The surface this binder covers on its target, a bacterial type 11 methyltransferase, is made up of an exposed β-strand, the face of a nearby helix and the loops around them. The binder is a 68-residue miniprotein.

The target's sequence is: MGRAPSTLYDLAIRLFTREKCWRRIVLRTLAPQPGERILDVGCGTGTLAIAIKSIEPMAKITGIDPDPETLVRAIAKEPRSAAPIFWTKGFARDAAAGRRGAFDAVTCTLVLHQVPLEEKRAGLGAMFDALAPGGRLILADYGEQRSSFMRMLFRQTVQRLDGTTDTQPNADGVLPRLLQEAGFEEVTETAVVPTLTGLIAVFKARKPMTLISPSIVWP

The starting binder is: MDEAMRRLLDQAEAHGQPKKVDEIKKVPVPPRLPGFVEFYEAKKDGWRYTIAYNKKGQPISYVERIEE

The binder's third strand pairs with the target's strand, with backbone hydrogen bonds from binder Val63 to target Trp87 and Lys89, while its first helix lies over target Phe86. Every complex described here is a predicted structure, and every effect on binding is computed from those structures rather than measured. Each mutant is built on and compared with the reference, the best design so far, which at first is the starting binder.

With Ile60Tyr/Tyr62Phe/Arg65Pro, is binding to the target tightened or loosened?

Loosened, according to the prediction, so the starting binder remains the reference. All three positions lie on the binder's third strand, where Ile60 touches target Val72, Tyr62 rests against target Lys89, and Arg65 lies on target Ala97 and Gly98. The mutant cannot be placed reliably on the target, so its contacts are unknown. Proline is a plausible culprit, since it lacks a backbone NH and fits poorly in strands, but its effect cannot be separated from the extra bulk at 60 or the lost hydroxyl at 62.

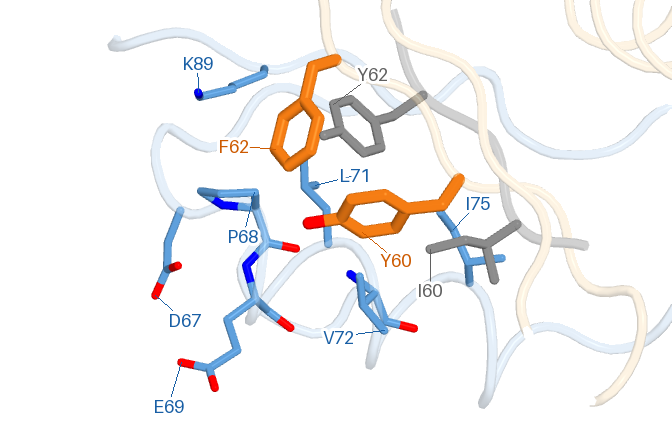
Ile60Tyr and Tyr62Phe are overlaid on the earlier design's pose near target Pro68, Leu71, Val72, Ile75 and Lys89, with old side chains gray, new ones orange and target residues blue. Throughout, dashed lines are the polar contacts of just the one model drawn; the text counts only contacts that most of the models share.

Is Arg65Trp tolerated without loss of affinity?

Yes, and predicted affinity even improves, making this mutant the reference. Tryptophan meets the same target loop residues as arginine, Ala97 and Gly98. With so little side chain, these residues mostly offer backbone and a methyl group, and a flat, rigid indole ring probably covers such a surface better than a flexible, charged chain does.

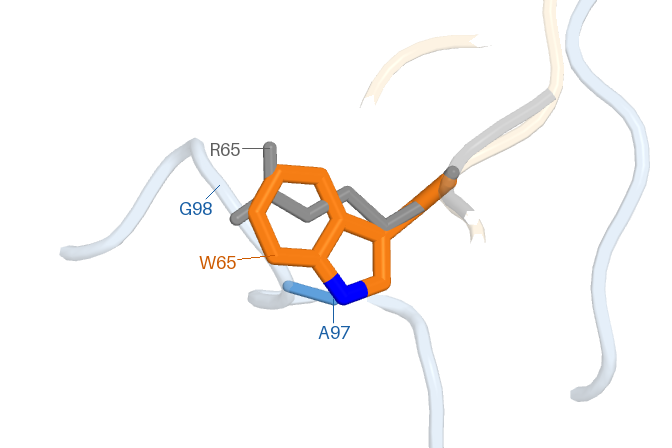
Arg65Trp is shown beside target Ala97 and Gly98.

If you try Glu68Lys in the binder, what outcome should you anticipate?

A predicted improvement, and the mutation is carried forward. This is the binder's last residue, and it keeps no lasting contact with the target as either glutamate or lysine. Reversing the charge might alter longer-range electrostatics, but the contacts do not explain the gain.

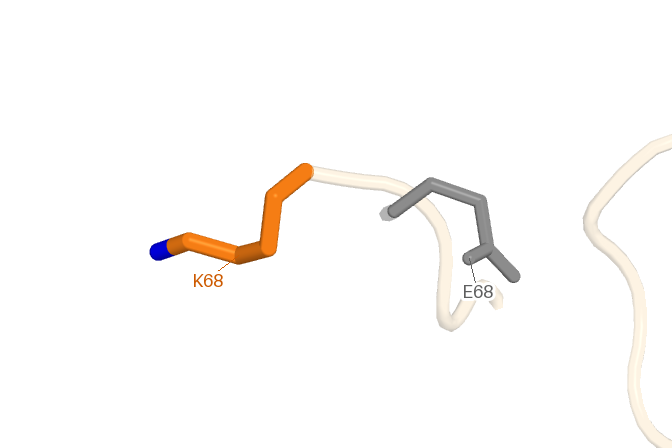
Glu68Lys is shown with the old binder overlaid on the new pose and no target residue near enough to draw.

Could Leu33Ala boost the binder's affinity for the target?

No, it is predicted to reduce binding sharply, and Leu33 stays. From a binder loop, the leucine reaches Pro68 and Glu69 at the start of the target helix, whereas alanine makes no consistent contact. The likely lesson is that this position needs a nonpolar side chain long enough to span the gap.

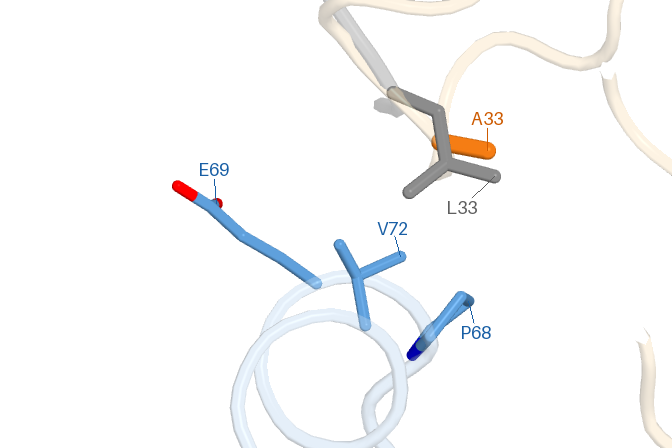
Leu33Ala is shown with target Pro68, Glu69 and Val72.

Is Ala12Asp likely to hurt the interaction?

Yes, the modelled interaction suffers badly, and the mutation is dropped. Ala12, in the binder's first helix, sets its methyl group against the ring of target Phe86. With aspartate, no dependable binding arrangement emerges. A larger, charged group would presumably crowd the ring and have to shed water without gaining a polar partner in return.

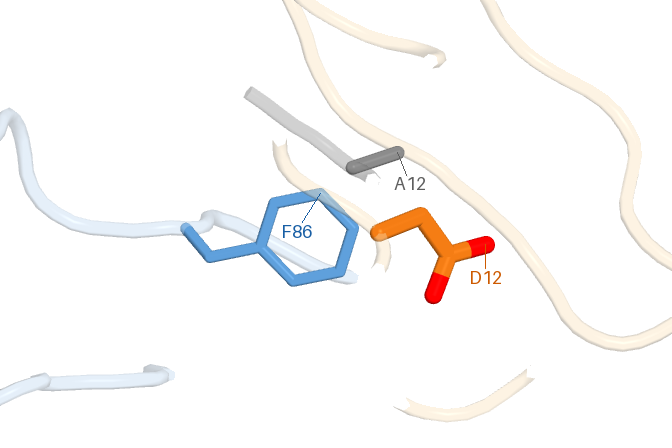
Ala12Asp is shown next to target Phe86.

True or false: does Phe36Pro strengthen binding to the target?

False; computed binding gets weaker, and the reference stands. Phe36 sits in a binder loop and leans on Val72 of the target helix, a hydrophobic contact that proline does not maintain. Losing that cover probably accounts for the decline, although proline may also restrict the shape of the loop.

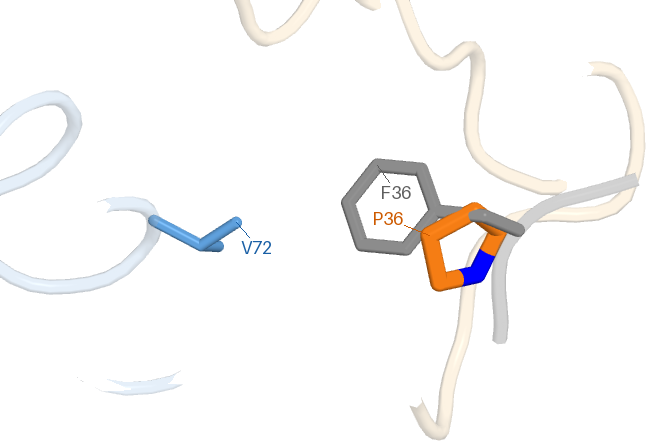
Phe36Pro is shown with target Val72.

With His15Lys, does the binder hold the target more tightly or more loosely?

Much more loosely, by the look of the prediction, so His15 is retained. In the reference, this first-helix histidine lies against target Lys60 and Phe86, while the mutant's position on the target is too uncertain to read contacts from. Lysine removes a compact ring from beside Phe86 and would bring a positive charge close to that of Lys60. Either could contribute.

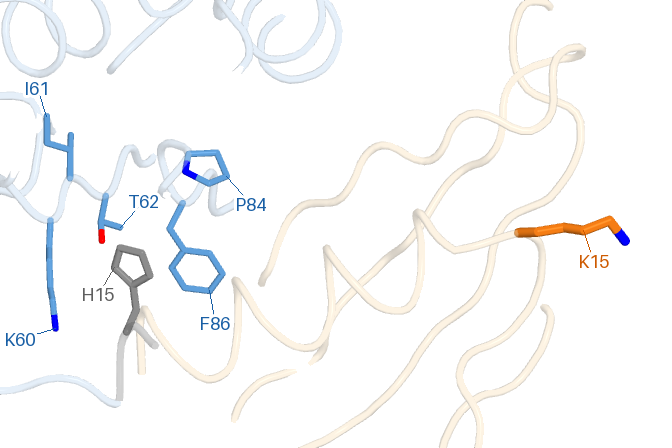
His15Lys is overlaid on the earlier design's pose among target Lys60, Ile61, Thr62, Pro84 and Phe86.

Can the binder take Gln17Leu without losing affinity?

Yes, and its computed affinity rises, so this becomes the reference. Position 17 lies in the loop after the first helix and touches target Phe86 both before and after the mutation. Trading a polar amide for a hydrocarbon branch plausibly gives that aromatic ring a better-matched neighbour. Binder Val63 also picks up a contact with target Thr88, which may reflect a closer fit along the paired strands.

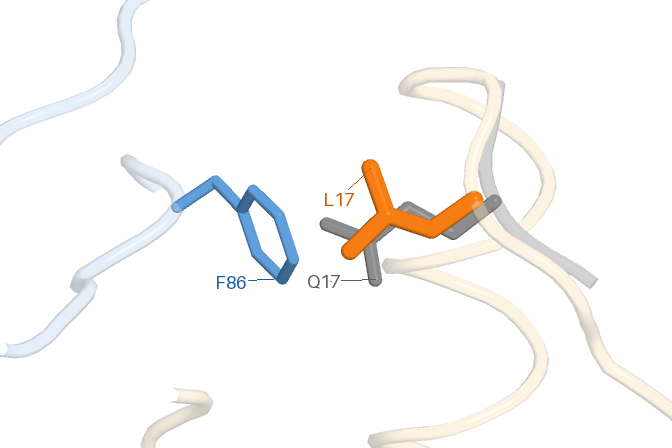
Gln17Leu is shown beside target Phe86.

What would you expect for binding if you tried Trp65Asn?

A steep decline is predicted, and Trp65 stays. The small, polar asparagine does not keep the indole's contact with target Ala97 and Gly98, and the binder shifts. Binder Gln11 loses its hydrogen bonds to the backbone of target Pro84 and Ile85, along with its contact with Phe86. Binder His15 now touches target Ile61 and bonds to its backbone, and binder Trp47 reaches target Ala97, but these gains evidently fall short. The ring at 65 seems to help position the whole binder.

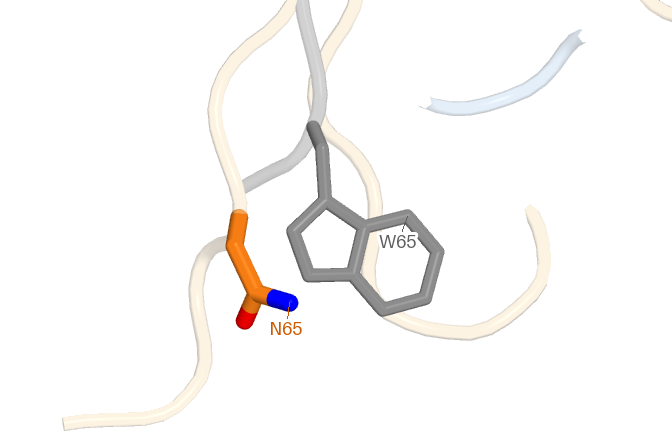
Trp65Asn is shown with the old binder superimposed on the new pose and no target residue within drawing range.

Could Trp65Arg raise affinity for the target?

No, it lowers predicted affinity greatly, leaving the reference unchanged. Although arginine touches target Ala97 and Gly98 in the starting design, here it finds no stable partner. The binder moves again: Gln11 loses its hydrogen bonds to the target backbone, and Ala12 leaves target Phe86. New contacts from binder His15, Phe36 and Trp47 to target Ile61, Ile75 and Ala97, respectively, do not compensate. Since both a short and a long polar side chain fare poorly, tryptophan's broad, flat face probably matters more than reach alone.

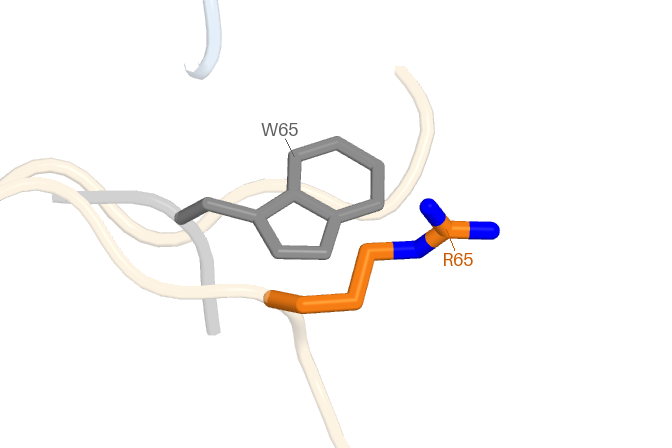
Trp65Arg is shown with the old binder placed on the new pose and no target residue close enough to include.

Would His15Tyr be likely to harm the interaction with the target?

Yes, the predicted harm is large, and histidine is kept. In the current reference, binder His15 touches target Lys60 and Phe86 and also hydrogen-bonds to target Thr62. Tyrosine preserves the packing but bonds to the backbone of target Pro84 instead. The binder settles differently, and its Gln11 loses hold of target Pro84, Ile85 and Phe86, while binder Ala14, Phe36 and Trp47 gain contacts with target Lys60, Ile75 and Ala97, respectively. An aromatic ring alone is apparently not enough. Taken with the lysine mutant, this suggests a site suited to histidine's size and hydrogen-bonding geometry.

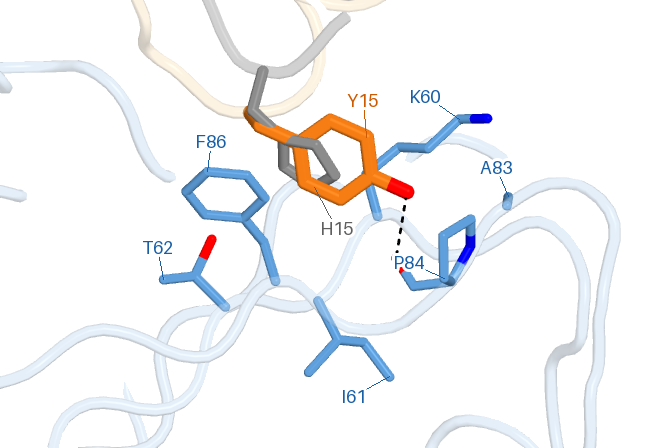
His15Tyr is shown among target Lys60, Ile61, Thr62, Ala83, Pro84 and Phe86.

Is it true or false that Lys43Glu/Ile60Val/Tyr62Trp strengthens binding?

True, modelled binding improves, and all three mutations enter the reference. On the binder's third strand, Tyr62 touches only target Lys89, whereas Trp62 also reaches Pro68 and Leu71, bridging the target's strand and helix. Binder Val60 keeps isoleucine's contact with target Ile75 but gives up Val72. Position 43, on the first strand, has no regular target partner with either charge. The wider reach of tryptophan is an appealing explanation, though no mutant tests it alone.

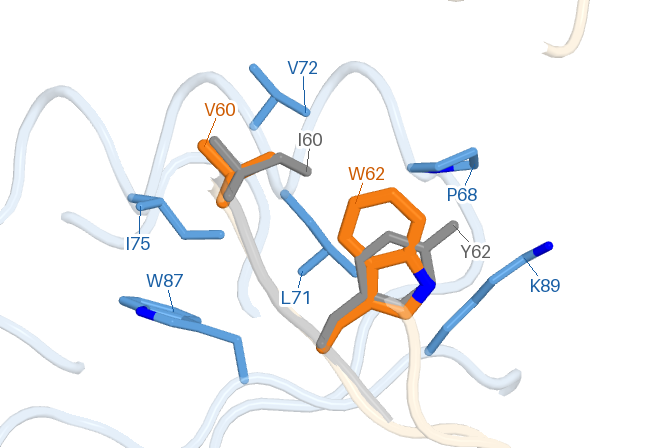
Tyr62Trp and Ile60Val are shown with target Pro68, Leu71, Val72, Ile75, Trp87 and Lys89.

Does Arg32Lys tighten binding or loosen it?

Seemingly neither, as the prediction is about level, and the reference keeps Arg32. Both side chains only graze target Glu69 from a binder loop. A swap that preserves positive charge at the rim of the interface probably leaves the local chemistry much as it was.

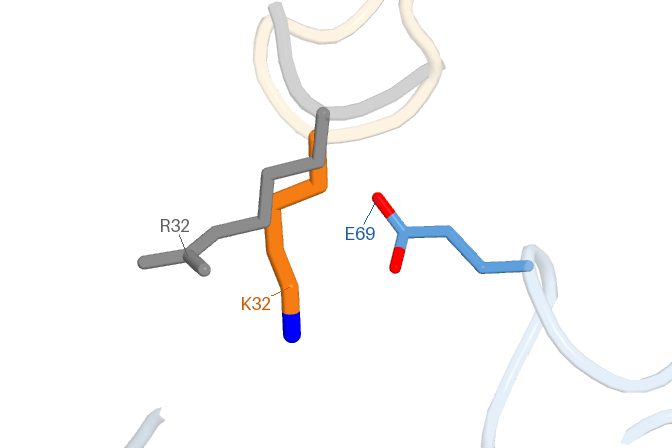
Arg32Lys is shown near target Glu69.

Is Arg32Gln/Trp47Arg tolerated with affinity intact?

No, predicted affinity falls a long way, and neither mutation is kept. Binder Arg32 only brushes target Glu69, but Trp47, on the second strand, lies against target Gly98 and Arg99. The mutant yields no trustworthy placement on the target. Arginine at 47 would remove a broad ring and set a positive charge beside Arg99, making it the likelier cause. Still, glutamine removes the charge at 32 that lysine preserves, so both may play a part.

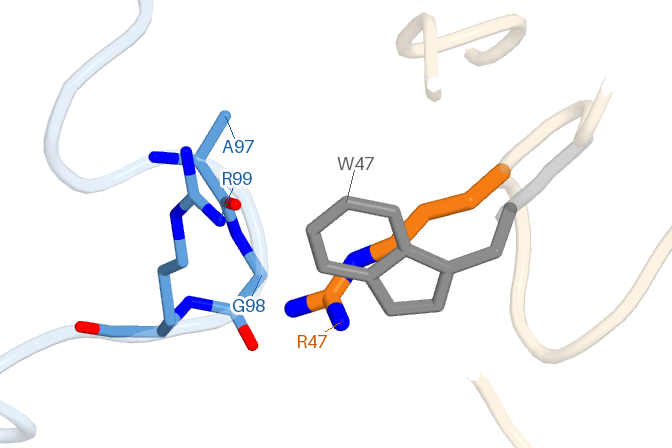
Trp47Arg is overlaid on the earlier design's pose beside target Ala97, Gly98 and Arg99.

If you put Ala14Glu/Ile51Val into the binder, what should happen to binding?

It is predicted to improve, and this mutant becomes the reference. In the first helix, Ala14 uses its backbone to hydrogen-bond with target Lys60, whereas Glu14 makes only glancing contact with that lysine. Position 51, on the second strand, has no persistent target contact before or after, though binder Val60 gains one with target Val72. Attraction between Glu14 and Lys60, or a small repacking within the binder, might help, but the contacts do not clearly explain the gain and neither mutation is tested separately.

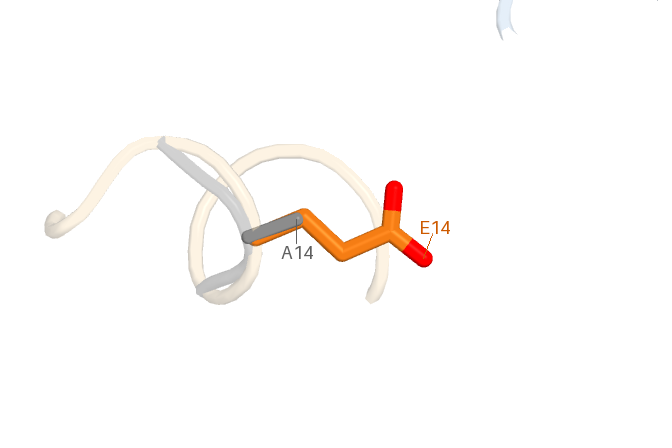
Ala14Glu is shown with no target residue near enough to be drawn.

This last reference is the best design overall, with a confidently modelled interface and predicted binding far better than at the start. It carries Ala14Glu/Gln17Leu/Lys43Glu/Ile51Val/Ile60Val/Tyr62Trp/Arg65Trp/Glu68Lys.

Its sequence is: MDEAMRRLLDQAEEHGLPKKVDEIKKVPVPPRLPGFVEFYEAEKDGWRYTVAYNKKGQPVSWVEWIEK

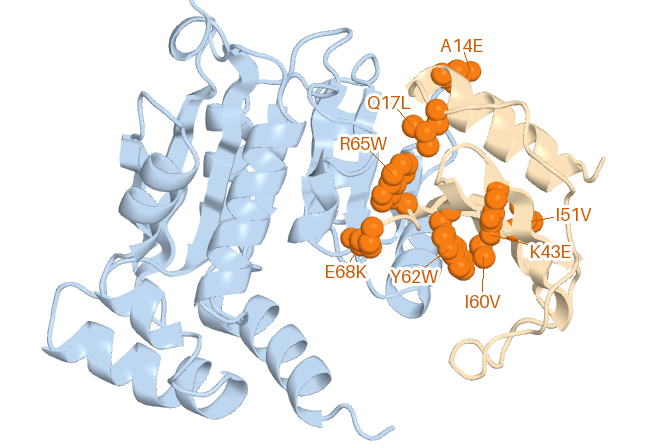
The whole final complex is shown with the target pale blue, the binder pale orange and the side chains that differ from the start as orange spheres.

What, then, does this target want from a binder?

The predictions favor a paired strand with well-fitted side chains on either side. Binder Val63 supplies the backbone hydrogen bonds to target Trp87 and Lys89 and touches Phe86 and Thr88. Around target Phe86, the favored binder residues are a small alanine at 12, a hydrophobic leucine at 17, a glutamine at 11 that bonds to the backbone of target Pro84 and Ile85, and a histidine at 15 that bonds to target Thr62.

Along the target helix, from Pro68 to Ile75, the models favor nonpolar cover from binder Leu33, Phe36, Val60 and Trp62, the last two supported only as part of a combined mutant. Binder Arg32 adds a salt bridge to target Asp67 in the final model, though lysine does about as well when tried earlier. Over the target loop from Ala97 to Arg99, broad rings at binder positions 47 and 65 are favored, with the clearest evidence for Trp65.

The predictions argue against a charge at 12, lysine or tyrosine at 15, a shortened side chain at 33, proline at 36, and asparagine or arginine at 65. Arginine at 47 and proline at 65 also look unfavorable, although each is tested only alongside other mutations.